User: What surface does the binder cover on this target, a DUF4369 domain-containing protein from Myxococcia?

Target: MRRVWLVWWAWVALASGGAACGEGGEPLAEYFTVSGTLTSISHDASGRNAYLRLVSGTPETTMSESGTRFAGARAEFLMRLVPAGSYTLHAFVDMDGNASSADPVASSGDLVSPGRSLSVYSNVRADIADDAWSLMP

Starting binder: NDFDKLTKAERRALKKIYEDMKKAGKSDEEIKKKFEEIRDEFGKEKVPGNPYAEIQEKGVKEVFEEARKQ

Predicted structure:
Amino acid sequence: MRRVWLVWWAWVALASGGAACGEGGEPLAEYFTVSGTLTSISHDASGRNAYLRLVSGTPETTMSESGTRFAGARAEFLMRLVPAGSYTLHAFVDMDGNASSADPVASSGDLVSPGRSLSVYSNVRADIADDAWSLMP
Amino acid sequence: NDFDKLTKAERRALKKIYEDMKKAGKSDEEIKKKFEEIRDEFGKEKVPGNPYAEIQEKGVKEVFEEARKQ
């Protein structure tokens, strides 16, 4: 397994932060990967798109987003270049194919996971198990 | 499929990286080399079938060129 990208991302964020700008108050952001597996056995999601987003702040601002597609009962997702921070992870499965990939929004009949707190200060995994999904009314 | 397509959030992050390196006094050549490193890291990761592909038509190189032109 290659893990070289973990070193490079950390180096990027830290190596250039203080030298040239003279702006001592704001270091350069560090960026990380969030990955995981979505599992849906109780509902047949095979072939369906799933969409994920990380939100932070009040009011909520989307800070990262990803999409994937179920192959059988599982879908793997990857969020790249996630800034260091604390987030809530949201996910939904587009069960009837009506979500726009340009601005995906859950609708009636979709599977929705509960919001999940996620601290991203290194590369992390965030799996969503079969029992986390609820049908959206 | 073989090259990562970028989400809106990934584009924002890359543009911020460009601007921060520019503020830090890095040359366009240094920043381009950094973007090539990021692109290469993306190429090493398996990207699942990503339905955002229809709206994420720009690669890391194109984000660099957009940021440089501004």

Advisor: It covers a patch of strands and loops. The binder's first helix runs across target residues T62, S64, E65, R80, L81, Y31 and L28, while its second helix meets R80, L81 and a tryptophan-rich stretch near the target's N-terminus. All structures and binding outcomes here are computed, with none measured.

User: The first candidate carries K44R. What happens?

Advisor: Binder K44, in helix 2, only grazes target V4. Predicted binding is about the same, so the starting design remains the current lead. Arginine keeps the positive charge but finds no lasting partner.

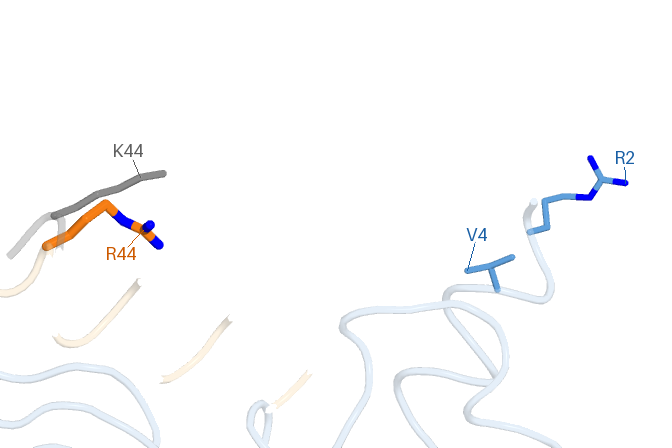
K44R with target R2 and V4, showing the old side chain in gray, the new one in orange and target residues in blue. The close-ups each come from a single predicted structure, whose polar contacts are dashed; the text counts only contacts that most of the models share.

User: What about E41A with Y52F?

Advisor: Binder E41, in helix 2, rests against target V4, W5 and W8, and loop residue Y52 brushes target S66 and G67. The pair is predicted to be harmless, though it is not kept. Neither replacement holds a contact, suggesting the old ones contribute little.

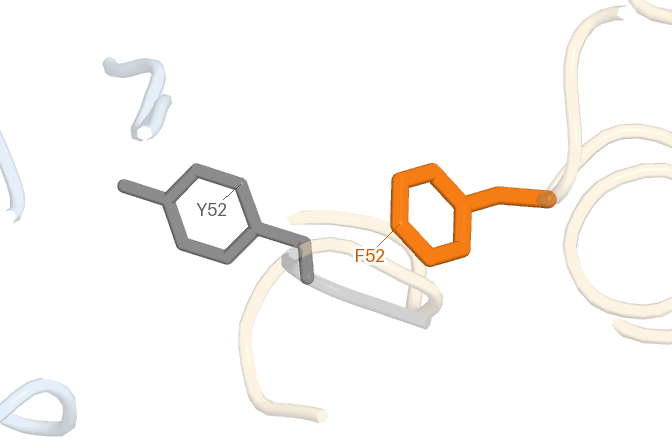
Y52F, with the old binder laid onto the new pose and no target residue near enough to draw.

User: And K8R with I55E?

Advisor: Binder K8, in helix 1, makes a backbone hydrogen bond to target E65, while I55, in helix 3, has no stable contact. This candidate comes out level in the prediction and is set aside. In a different pose, R8 keeps that bond, adds salt bridges to target E65 and D103, and hydrogen-bonds to the backbone of A102. Position 55 stays unengaged. Extra contacts need not add predicted affinity.

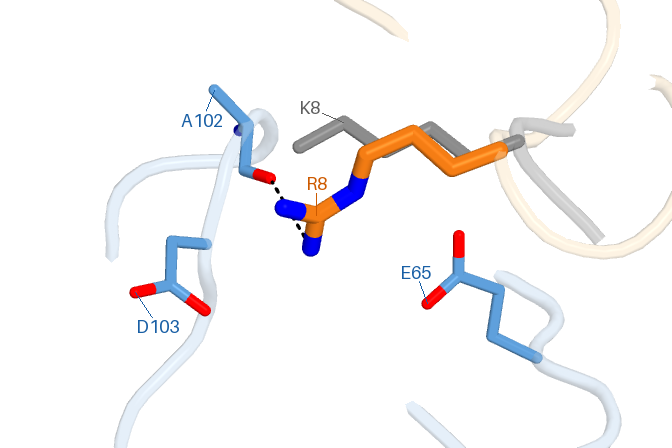
K8R with target E65, A102 and D103.

User: What does K16E do?

Advisor: Binder K16, in helix 1, skims target Y31. The mutation is expected to leave affinity about unchanged and is not adopted. Glutamate skims Y31 too, so charge seems unimportant here. Elsewhere, binder E45 gains a salt bridge to target R80.

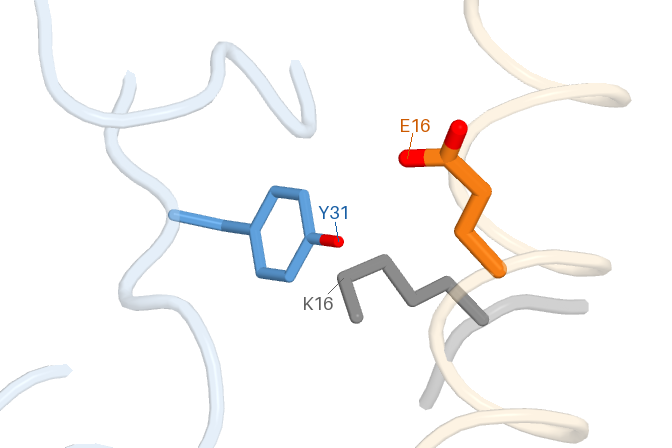
K16E with target Y31.

User: How does N50V fare?

Advisor: Binder N50 sits in a loop, just reaching target G67. This candidate is predicted to bind better and becomes the current lead. The pose shifts and valine settles against target F77 and L78. Those nonpolar side chains probably suit its methyl groups better than a polar amide.

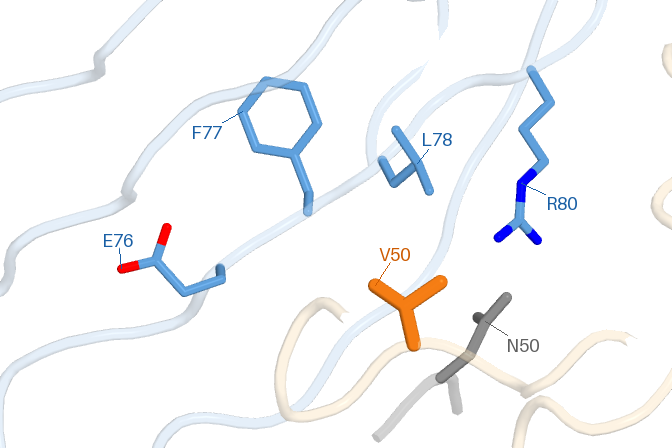
N50V, with the old binder laid onto the new pose, beside target E76, F77, L78 and R80.

User: What about N1Q with E45N?

Advisor: Binder N1 has no steady partner. In the current lead, loop residue E45 lies against target L78 and forms a salt bridge with R80. The pair is expected to enhance affinity, and both mutations carry forward. Q1 remains free, while N45 loses the bridge and barely reaches L78. These contacts do not explain the gain, and neither mutation can be credited alone.

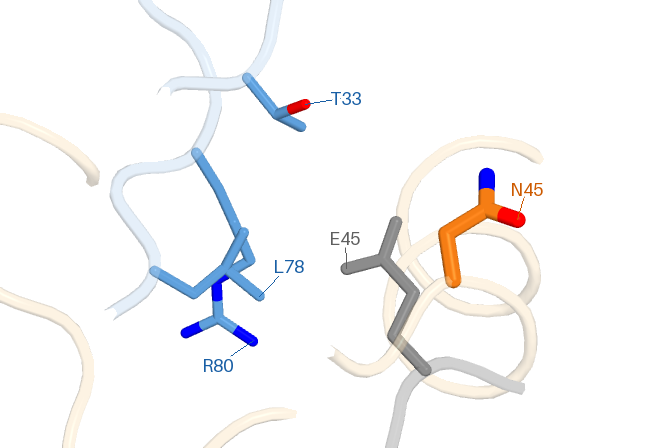
E45N with target T33, L78 and R80.

User: And K23Y with F42Y?

Advisor: Binder K23, in helix 1, makes no stable contact, while F42, in helix 2, presses against target R80 and L81. The candidate is predicted to bind much more weakly and is dropped. Y23 stays unengaged and Y42 keeps the same partners. As the pose shifts, binder D2 loses its hydrogen bond to target N49 and salt bridge to R69, and binder M21 leaves target L28. The hydroxyl at 42 may fit poorly, but K23Y could also be responsible.

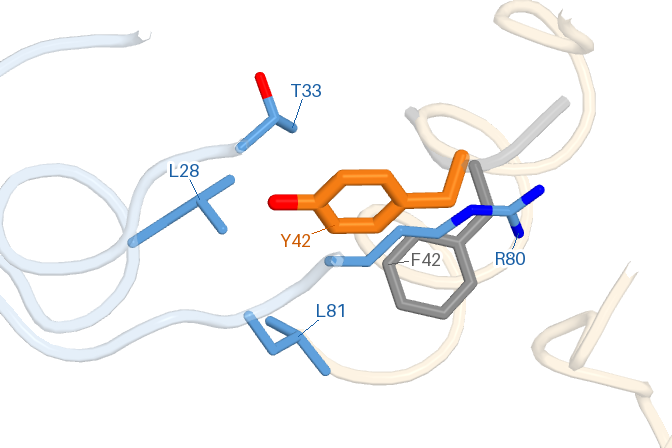
F42Y with target L28, T33, R80 and L81.

User: What does A9V do?

Advisor: Binder A9, in helix 1, nestles against target S64 and E65, with a backbone hydrogen bond to E65. Valine comes out far behind in the prediction, so alanine stays. V9 also reaches target M63, but the hydrogen bond disappears, along with binder D2's links and binder I38's contact with target L81. A branched side chain is probably too bulky for this close approach.

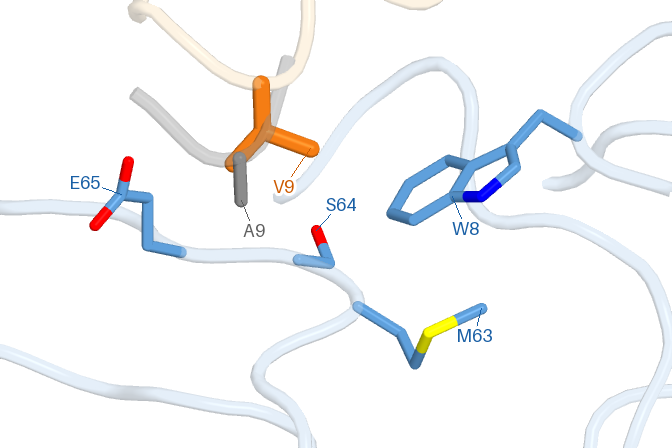
A9V with target W8, M63, S64 and E65.

User: How about I17V with F42M?

Advisor: Binder I17, in helix 1, leans on target Y31, and binder F42 on target R80 and L81. Together the mutations are predicted to be very harmful, and neither is kept. Both replacements retain their partners, but binder F3 leaves target Y51 and D2's links break. A shorter side chain at 17 or a flexible one at 42 may fit less snugly; the two effects cannot be separated.

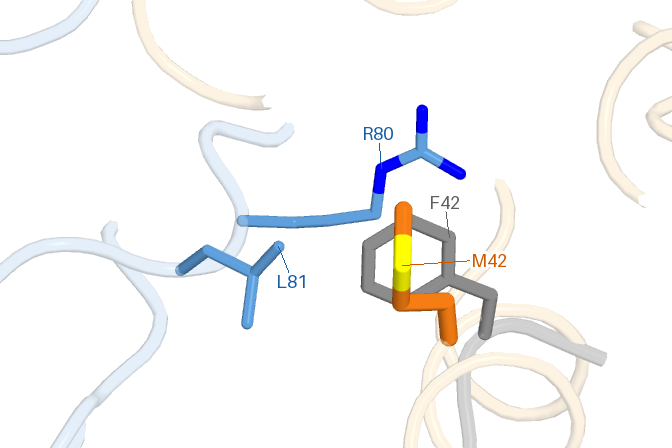
F42M with target R80 and L81.

User: What happens with V50N?

Advisor: Binder V50 rests on target F77 and L78. Restoring asparagine is expected to reduce affinity sharply, so valine stays. N50 holds no contact, and the links from binder D2 and M21 also go. This reversal supports the inference that the patch prefers a nonpolar partner.

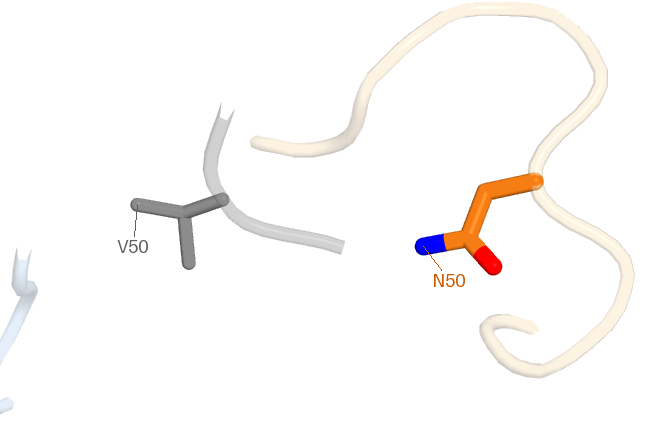
V50N, with the old binder laid onto the new pose and no target residue within drawing range.

User: And E10D?

Advisor: Binder E10, in helix 1, forms a salt bridge with target R80. The candidate is predicted to bind worse and is discarded. Aspartate only brushes R80 and L81, probably because it is one methylene too short for the bridge. Binder F42 and N45 gain backbone hydrogen bonds to R80, but binder D2 and I38 lose contacts.

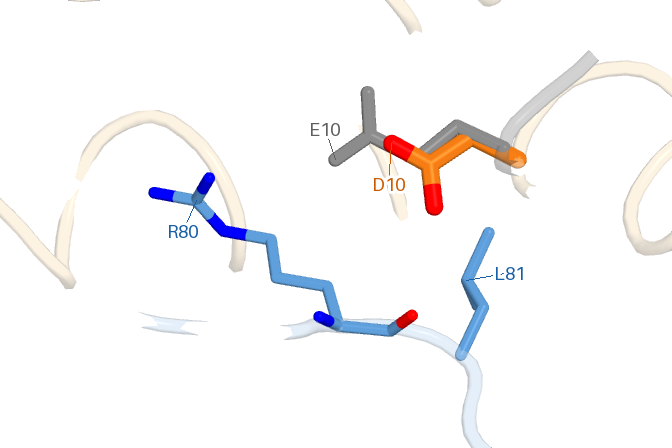
E10D with target R80 and L81.

User: What does A24L do?

Advisor: Binder A24, in helix 1, has no lasting contact. Leucine is predicted to be harmful, leaving the current lead in place. It reaches target L28, but binder V50 slips off target F77, and binder D2 trades target N49 and R69 for S101. The added bulk may displace the binder from more useful contacts.

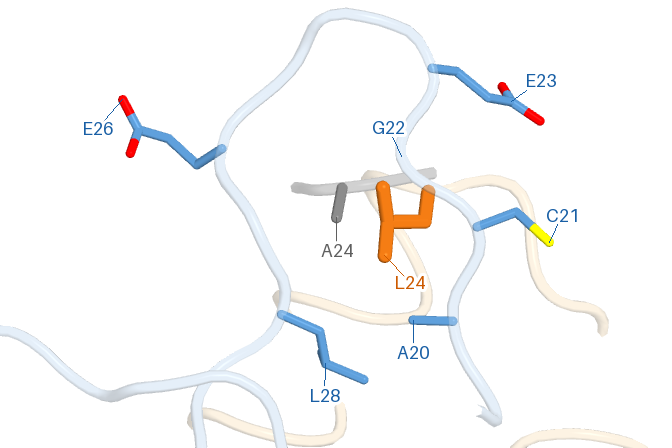
A24L with target A20, C21, G22, E23, E26 and L28.

User: How does F42E fare?

Advisor: Binder F42 lies against target R80 and L81. With glutamate there, the candidate is predicted to bind more weakly and is not retained. E42 touches R80 without forming a salt bridge and loses L81, as does binder A13. D2's links also break. A carboxylate is probably a poor substitute for a ring beside leucine.

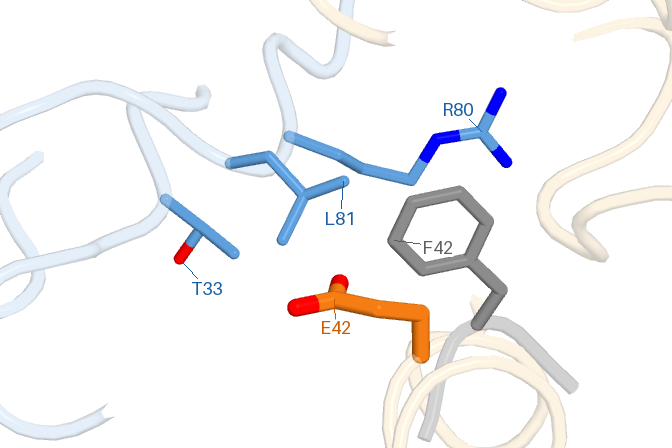
F42E with target T33, R80 and L81.

User: What about G49D?

Advisor: Binder G49, in a loop, lightly touches target E76. This mutation comes out behind in the prediction, so glycine stays. Aspartate finds no partner, binder F3 leaves target N49, and D2's links are lost. Repulsion from E76 or reduced loop flexibility could be the cause.

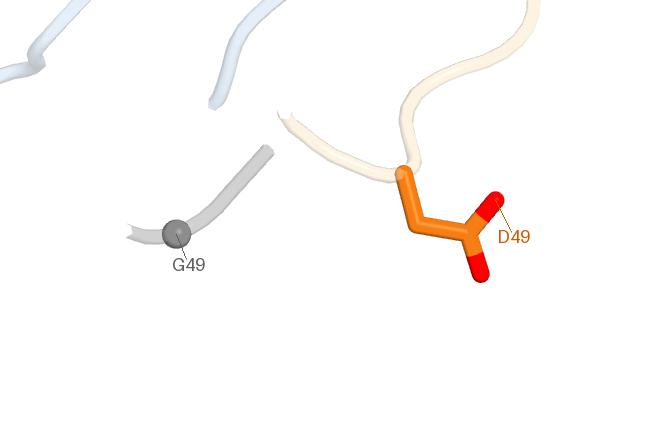
G49D, with the old binder laid onto the new pose and no target residue close enough to show.

User: And R12K with E41A?

Advisor: Binder R12, in helix 1, hydrogen-bonds to the backbone of target T62, while binder E41 now has no steady contact. The pair is expected to reduce affinity and is dropped. Neither replacement engages the target, and D2's links go again. Lysine lacks arginine's reach and multiple donor groups, making it the likelier cause, especially as E41A appeared in a neutral pair earlier. Neither is tested alone, however.

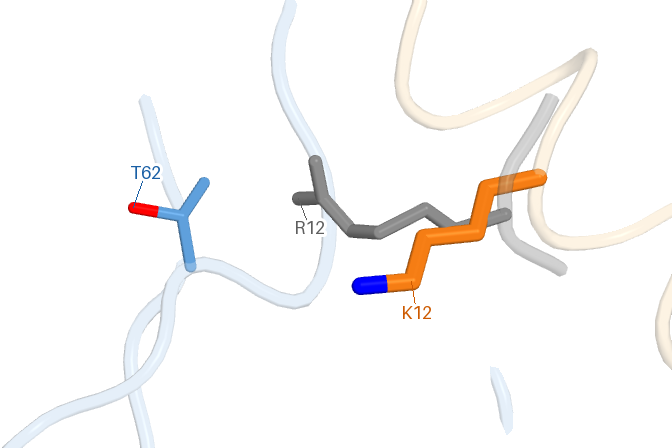
R12K with target T62.

User: What happens with V47P?

Advisor: Binder V47, in a loop, sits against target E76 and L78. The candidate is predicted to bind more tightly and becomes the current lead. Proline rests on target R80, binder P48 meets target E76, and binder F42 and N45 gain backbone hydrogen bonds to R80. Binder V50 leaves target F77, and D2 loses target N49 but keeps R69. Proline may stiffen the loop in a shape that fits around R80. The new hydrogen bonds alone are unlikely to explain it, since E10D gains them too.

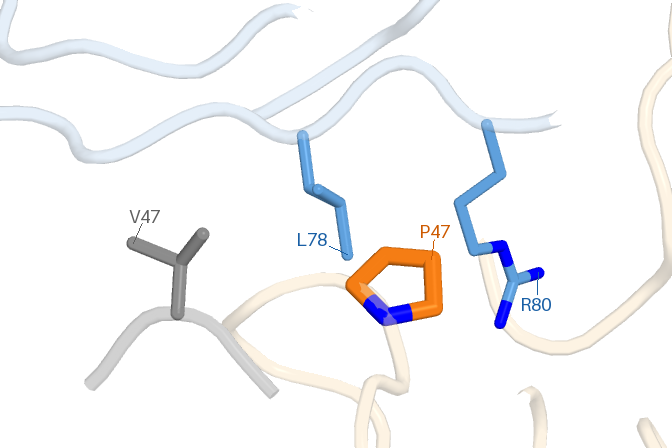
V47P, with the old binder laid onto the new pose, beside target L78 and R80.

User: Which design is best overall?

Advisor: The one carrying N1Q, E45N, V47P and N50V. It is predicted to bind far better than the start, with a confidently modelled interface.

Final binder: QDFDKLTKAERRALKKIYEDMKKAGKSDEEIKKKFEEIRDEFGKNKPPGVPYAEIQEKGVKEVFEEARKQ

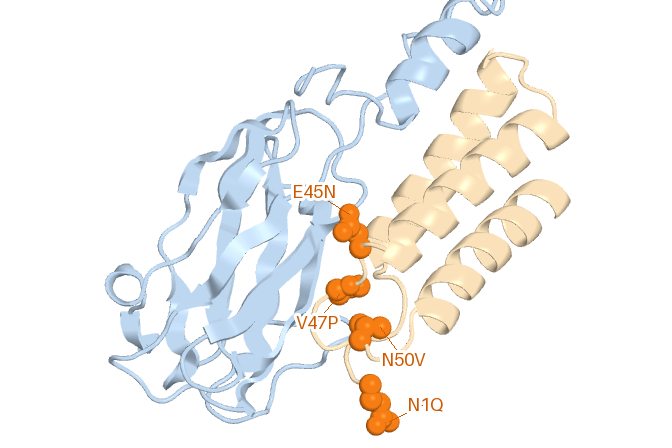
The final complex, with the target pale blue, the binder pale orange and side chains that differ from the start as orange spheres.

User: So what does this target want from a binder?

Advisor: The predictions favor surrounding target R80 and L81. That means a long acidic side chain at binder position 10, phenylalanine at 42 and proline at 47, supported by binder A13, L14, N45 and Q56. Target S64 and E65 suit a small alanine at binder position 9. Binder R12 reaching target T62, I17 on target Y31, and F3 on target Y51 complete the footprint. Binder D2's salt bridge to target R69 vanishes in every losing candidate, though that may just reflect a disturbed pose.

In the binder's loop, the predictions favor glycine at 49 and valine over asparagine at 50, although P48 is what covers target F77 in the final model. They disfavor extra bulk at binder positions 9 and 24, a shorter acid at 10, and negative charge at 42 or 49.